Editing a nanobody against a Rhizophagus high mobility group box protein

Target sequence: MMNFQPGTDEEIVVNSTYNFNLDIEILLNTSFTPRRARHIQRLHLAYHPRPPNPFILYRKDKAVGPEFVGLKTSELSRRIADMWRNESAEVKDLFHALARMAKRRYWNTYNYH

Starting nanobody sequence: EVQLVESGGGLVQAGGSLRLFCAASGFVFSGGVAAWLRQAPGKRREWVALINYQGRPSYADSVKDRFTISRDNAKNTVSLQMNSLKPEDTAIYFCARIFSVDDVLWGQGTQVTVSS

Here is the predicted structure of the unmutated complex.
């Protein structure tokens, strides 16, 4: 039986040996690009970005790595999903921690408790 | 202005060496993924070498042990040392700064021609 010991999500990330392709700050940022933000504002859309789930963060990082760099987004999503399904519990826990960190940043930016 | 400027391409004899440089202005390389890609006539563009945020290099199998990607944070440049060049390495070489799969800044490209 596994005991859950909630370390901070930050501790999980700090202690990880995972080879990120992107800066973690880029992974945690859920803001629109300036171009997309102006587009949404120009059309008077009441749209906020949703916090990403762990797989979306994993895909964002993998998509710019050596296995997939230069490929179109449509070509790579299935292959990265297969990789995610086969990832270790450690890597999945890492991206779950990142997703929780991203969710907290989203709530602090757009909603207060 | 945000841009990438490649240099160092040219004509070289098979077995020779060449060093490509890519200088960034308007942003820093150290914060993300930088790569060299190449496109030979009639072929799809293919990646050659990549250096990720953490500074770890990766290489396509066709250039492994012959090419070395490096990043110089002080000069804000990325370089590609190409040794033991073959005619098959003839291509236009592009420097890229990759912010995401859909947000890539490209250089203009520099021609490398390897004669037999």

The target is a high mobility group box domain-containing protein from Rhizophagus, possibly just one domain of it. Much of the site lies on two stretches: a loop from Tyr18 to Asp23, with helical Ile26 just beyond, and a largely nonpolar patch running from helical Ala63 and Val64 into a loop bearing Pro66 and Val69. The starting binder meets the target with its three binding loops, CDR1 to CDR3, and its framework residue Trp47. Numbering is sequential along each chain and follows no antibody scheme.

All structures and binding effects here are computed predictions, not laboratory measurements. Each variant is made from and compared with the working design, meaning the best so far, which is initially the starting nanobody.

What happens when the binder's CDR2 is edited from serine 58 to phenylalanine?

Result: Predicted binding is weaker. Ser58 rests against target Pro66, whereas the variant cannot be placed on the target with confidence. Aromatic rings often stack well on proline, but a ring alone appears insufficient here. Serine stays.

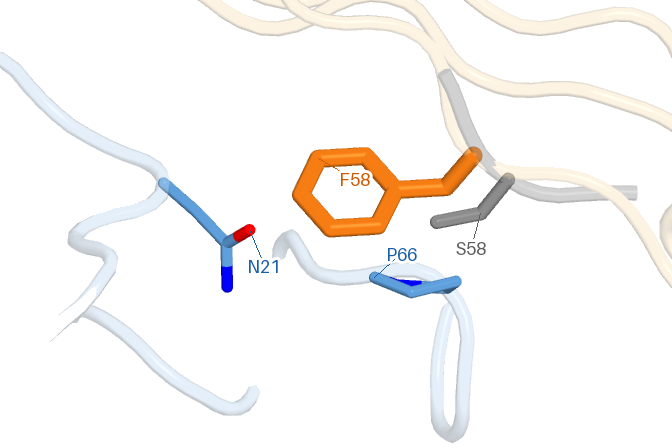
Serine 58 to phenylalanine, with the old side chain in gray, the new one in orange, and target Asn21 and Pro66 in blue. Dashes in these pictures mark polar contacts in a single prediction; the text follows the consensus of the predictions, so the two can differ.

How does the binder respond to changing valine 101 to isoleucine in CDR3?

Result: The edit is expected to hurt badly and is dropped. Val101 lies against target Ala63, and with isoleucine no reliable binding pose emerges. Both side chains are branched and nonpolar, so the extra carbon may simply be hard to fit beside the target helix.

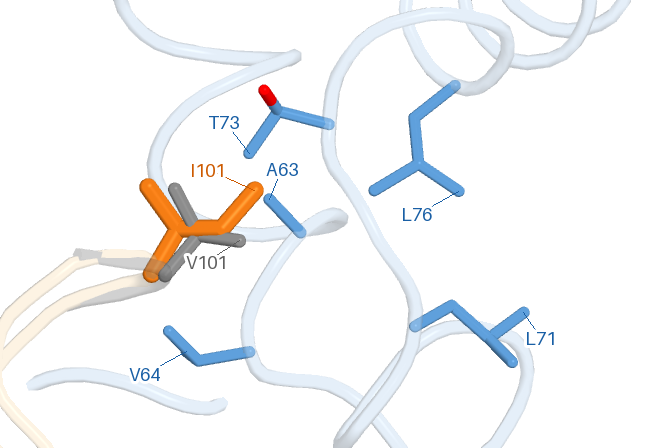
Valine 101 to isoleucine, with target Ala63, Val64, Leu71, Thr73 and Leu76.

What is the effect of changing the binder's serine 58 to threonine?

Result: The modelled interface deteriorates, so serine remains. Threonine keeps the hydroxyl but adds a methyl branch near the backbone, which could be awkward where serine meets target Pro66. The variant's placement is too uncertain to confirm this.

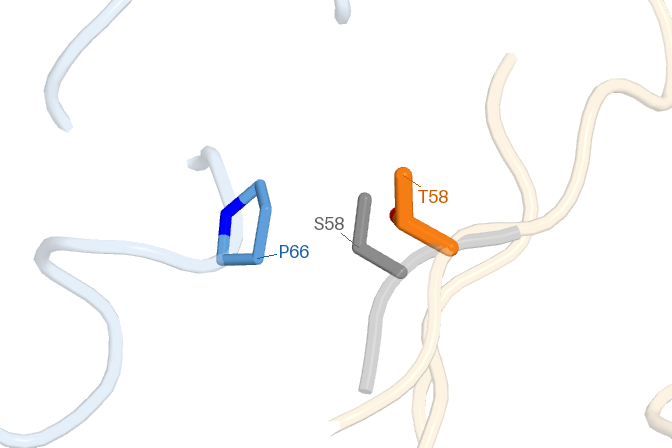
Serine 58 to threonine, beside target Pro66.

In the binder's CDR1, what comes of changing valine 33 to isoleucine?

Result: Predicted binding is much weaker. Val33 touches target Asn21 and Val64, bridging the two stretches of the site, while the isoleucine variant has no dependable pose. A residue at this junction plausibly has little room to grow. The working design keeps valine.

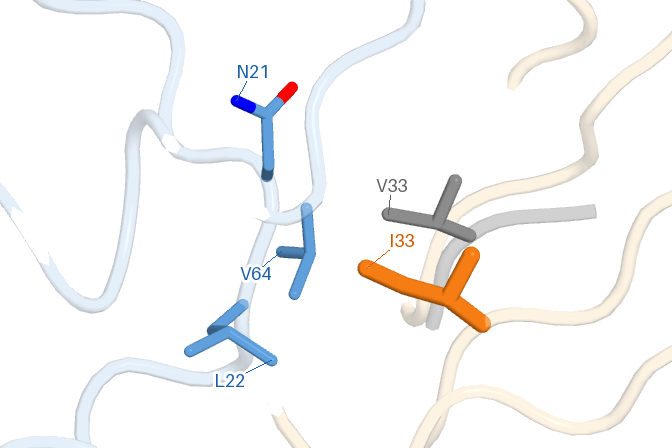
Valine 33 to isoleucine, with target Asn21, Leu22 and Val64.

How does the binder fare with serine 58 to glutamine?

Result: This edit is predicted to be harmful and is set aside. Serine's contact with target Pro66 gives way to an uncertain arrangement of the two proteins. Glutamine can form hydrogen bonds, but its flexible, polar side chain may be a poor partner for the proline ring.

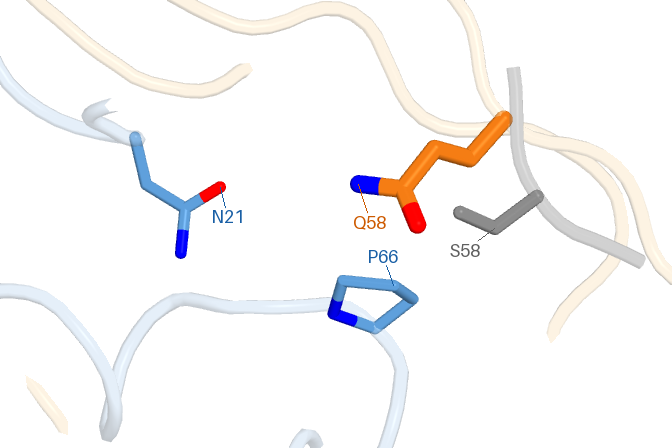
Serine 58 to glutamine, near target Asn21 and Pro66.

What if the binder's CDR1 is edited from glycine 32 to histidine?

Result: The change is expected to hurt. Gly32 only grazes target Asn21, and no trustworthy contacts can be assigned to histidine, so contacts explain little. The loop may need glycine's small size or backbone freedom. Glycine is retained.

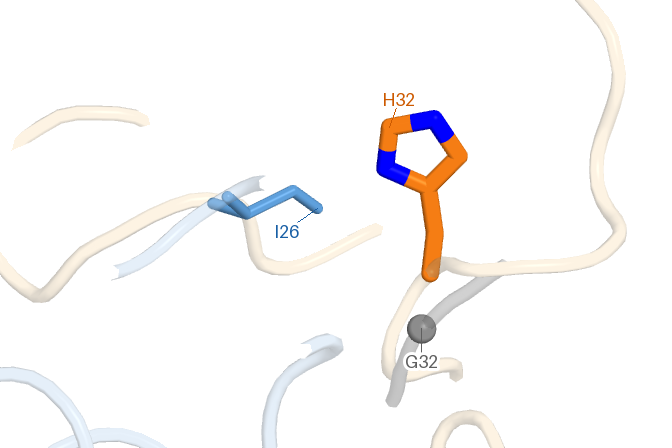
Glycine 32 to histidine, with target Ile26.

What does changing the binder's valine 33 to phenylalanine do?

Result: The modelled interface deteriorates sharply, and valine stays. Its fit against target Asn21 and Val64 has no convincing counterpart in the variant, whose position is unresolved. Together with the isoleucine result, this suggests a space too tight for larger side chains, whether aliphatic or aromatic.

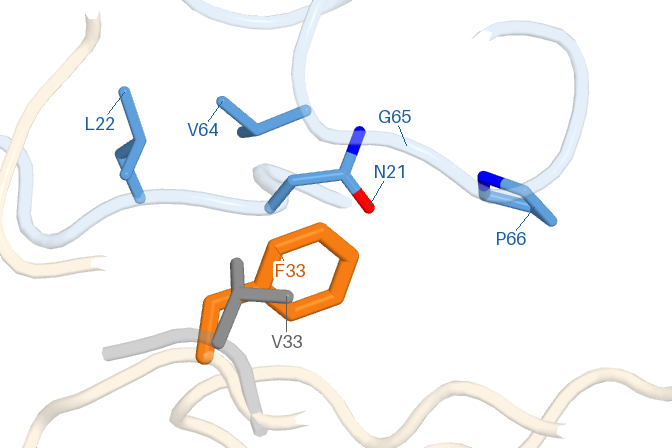
Valine 33 to phenylalanine, laid onto the earlier design's pose, with target Asn21, Leu22, Val64, Gly65 and Pro66.

What follows from changing tyrosine 53 to phenylalanine in the binder's CDR2?

Result: Predicted binding is about the same. Both residues make a backbone-to-backbone hydrogen bond with target Asn21 and lie against target Leu22 and Asp23, so the hydroxyl seems dispensable. Elsewhere, binder Ile98 loses contact with target Val69, and binder Val101 with target Ala63, at no evident net cost. With nothing gained, the working design keeps tyrosine.

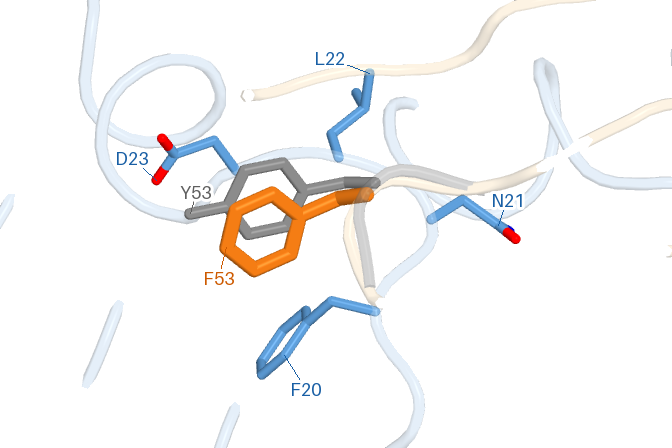
Tyrosine 53 to phenylalanine, with target Phe20, Asn21, Leu22 and Asp23.

How does arginine 56 to tyrosine, also in CDR2, affect the binder?

Result: The edit is predicted to be harmless but brings no clear gain, so arginine remains. Either side chain leans on target Asn19. Since a neutral ring can stand in for arginine, this contact probably does not depend on positive charge.

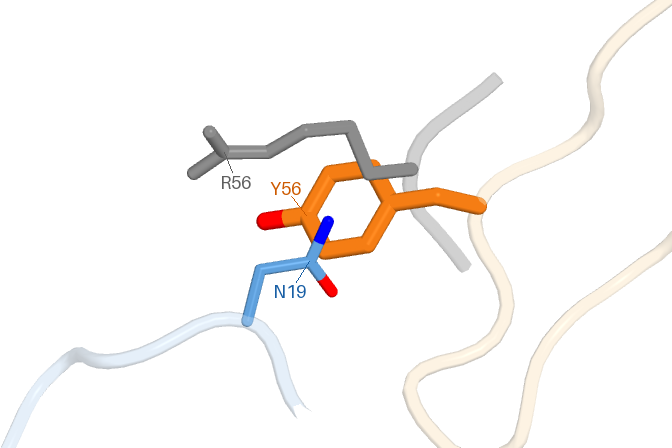
Arginine 56 to tyrosine, beside target Asn19.

What happens on changing the binder's tyrosine 53 to leucine?

Result: Predicted binding is far weaker, and the edit is discarded. Tyrosine covers target Leu22 and Asp23 while its backbone bonds to target Asn21, but the leucine variant finds no reliable placement. Given that phenylalanine is tolerated, the likely requirement is a broad, flat ring, which leucine lacks despite being hydrophobic.

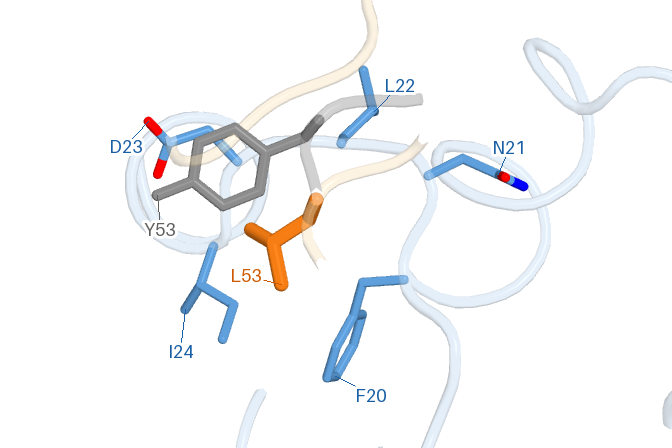
Tyrosine 53 to leucine, with the target stretch from Phe20 to Ile24.

What is the outcome of asparagine 52 to methionine in the binder's CDR2?

Result: This is predicted to be very harmful. Asn52 hydrogen-bonds to target Asn19 and the backbone of target Phe20, and also sits against target Asn21. With methionine, the binding pose is in doubt. Its longer, nonpolar side chain cannot reproduce an amide's hydrogen bonding, which probably costs the binder its hold on this loop. Asparagine stays.

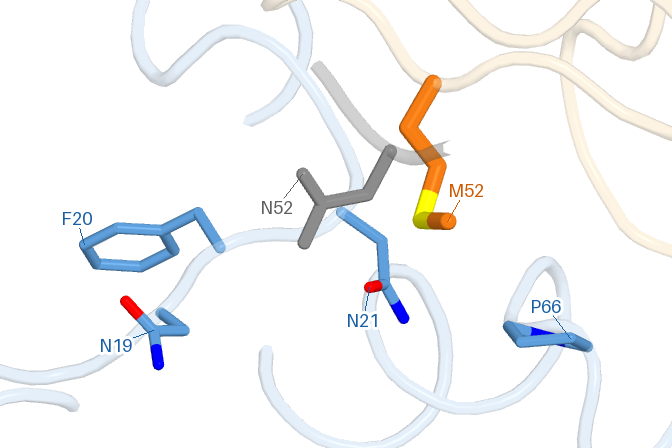
Asparagine 52 to methionine, with target Asn19, Phe20, Asn21 and Pro66.

How does the binder respond to changing tyrosine 53 to lysine?

Result: The edit is expected to hurt greatly and is not kept. Lysine could in principle pair with target Asp23, but no credible pose shows this, or preserves tyrosine's contacts with target Asn21 through Asp23. As with leucine, loss of the aromatic ring is the simplest inference.

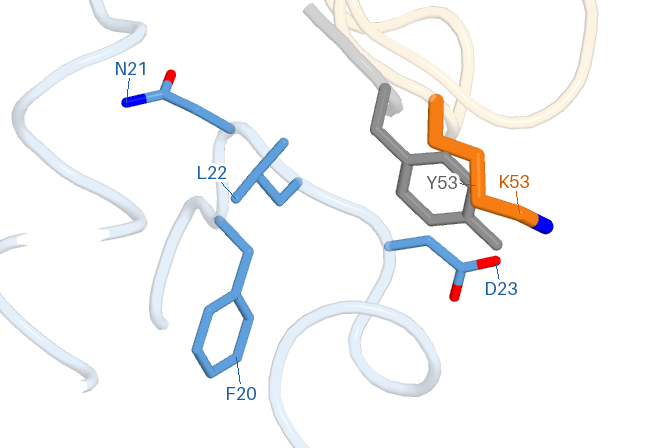
Tyrosine 53 to lysine, with target Phe20, Asn21, Leu22 and Asp23.

What comes of changing the binder's serine 58 to tyrosine?

Result: Predicted binding is much stronger, and this variant becomes the working design. Tyr58 keeps the contact with target Pro66 and adds a hydrogen bond to target Asn19, linking the two stretches of the site. Elsewhere, binder Gly31 gains a backbone-to-backbone hydrogen bond with target Asp23, while binder Ile98 loses touch with target Val69.

The earlier edits at this position suggest why. Phenylalanine has the ring without the hydroxyl, threonine has a hydroxyl without the reach, and glutamine has a polar tip on a flexible chain. Tyrosine probably succeeds because its ring both lies on the proline and holds a hydroxyl within reach of the asparagine.

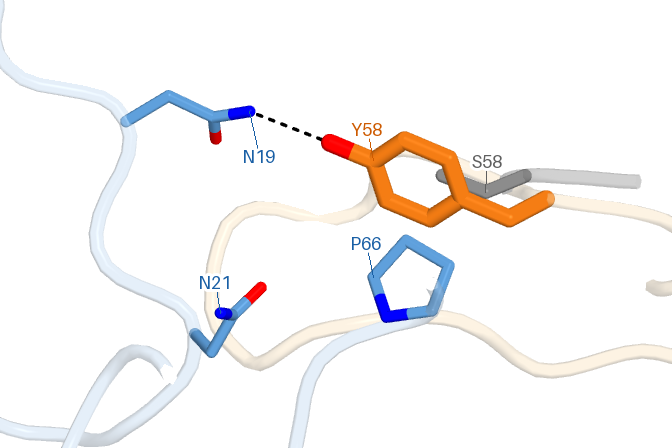
Serine 58 to tyrosine, with target Asn19, Asn21 and Pro66.

With Tyr58 in place, what does phenylalanine 99 to tyrosine do in the binder's CDR3?

Result: The modelled interface improves, and Tyr99 joins Tyr58 in the working design. Old and new rings both rest on the nonpolar side chain of target Ile26, so the contacts do not explain the gain. A hydroxyl might suit a partly exposed ring edge, though no new hydrogen bond to the target appears.

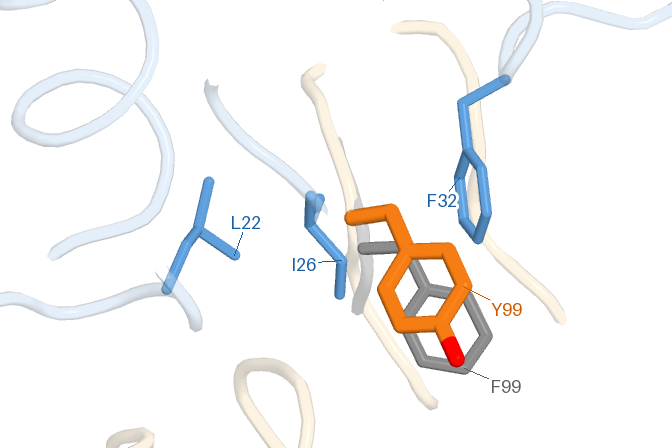
Phenylalanine 99 to tyrosine, with target Leu22, Ile26 and Phe32.

What is the effect of glutamine 54 to leucine in the binder's CDR2?

Result: Predicted binding is essentially unchanged. Gln54 touches target Asn19 and Phe20, whereas leucine touches only Asn19. Neither the glutamine amide nor its contact with Phe20 seems to contribute much. The working design keeps glutamine.

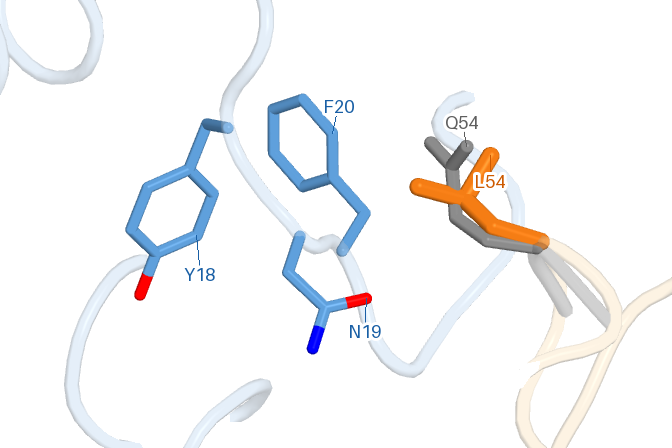
Glutamine 54 to leucine, with target Tyr18, Asn19 and Phe20.

What happens when the binder's CDR1 is edited from phenylalanine 29 to aspartate?

Result: The edit is expected to help and is carried forward. Neither residue makes a lasting contact with the target, so direct interactions offer no explanation. Replacing a large hydrophobic group with a small charged one might favor a useful loop shape or suit exposure to water, but this is conjecture.

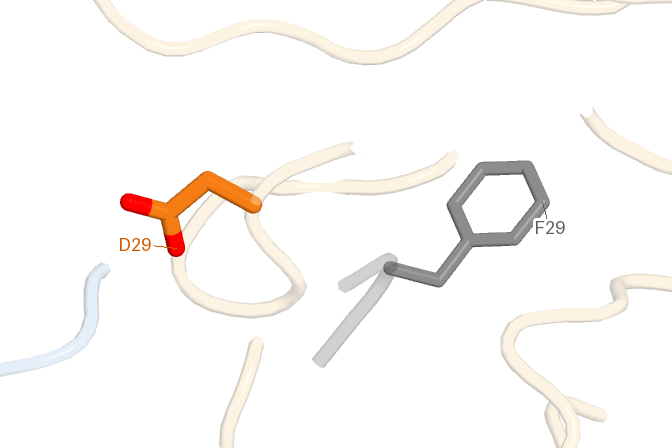
Phenylalanine 29 to aspartate, with the old binder laid onto the new pose and no target residue near enough to draw.

The best design overall combines serine 58 to tyrosine, phenylalanine 99 to tyrosine and phenylalanine 29 to aspartate. Its predicted binding is much stronger than that of the starting nanobody, and its interface is modelled with confidence.

Final nanobody sequence: EVQLVESGGGLVQAGGSLRLFCAASGFVDSGGVAAWLRQAPGKRREWVALINYQGRPYYADSVKDRFTISRDNAKNTVSLQMNSLKPEDTAIYFCARIYSVDDVLWGQGTQVTVSS

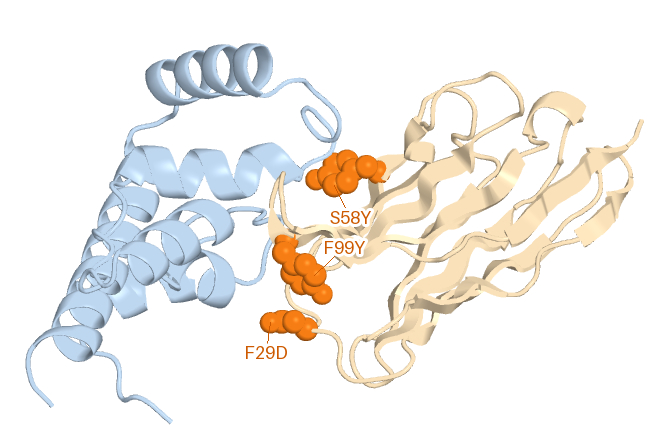
The whole final complex, with the target in pale blue, the binder in pale orange and the side chains that differ from the start as orange spheres.

The predictions favor a binder that meets the target's Asn19 to Asp23 loop with hydrogen bonds while covering the nearby nonpolar patch. CDR2 carries much of this interface. It does best with an amide at binder position 52, where asparagine bonds to target Asn19, Asn21 and the Phe20 backbone in the final model; an aromatic ring at 53, against target Leu22 and Asp23; and tyrosine at 58, spanning target Asn19 and Pro66. Binder positions 54 and 56 seem more forgiving, each tolerating the one replacement tried.

Around this core, the favored binder has a compact Val33 against target Asn21 and Val64, Tyr99 on target Ile26, and aspartate in preference to phenylalanine at its own position 29. Further support, untested by edits, comes from binder Trp47 and Leu50 on target Pro66, binder Ile98 on target Val64, and the backbone bond from binder Gly31 to target Asp23.

The predictions argue against enlarging binder Gly32, Val33 or Val101, even though Val101 is not among the final contacts. They also disfavor trading the amide at 52 for methionine, giving up the ring at 53, or choosing a replacement at 58 that offers only a ring or only a polar group, where tyrosine supplies both.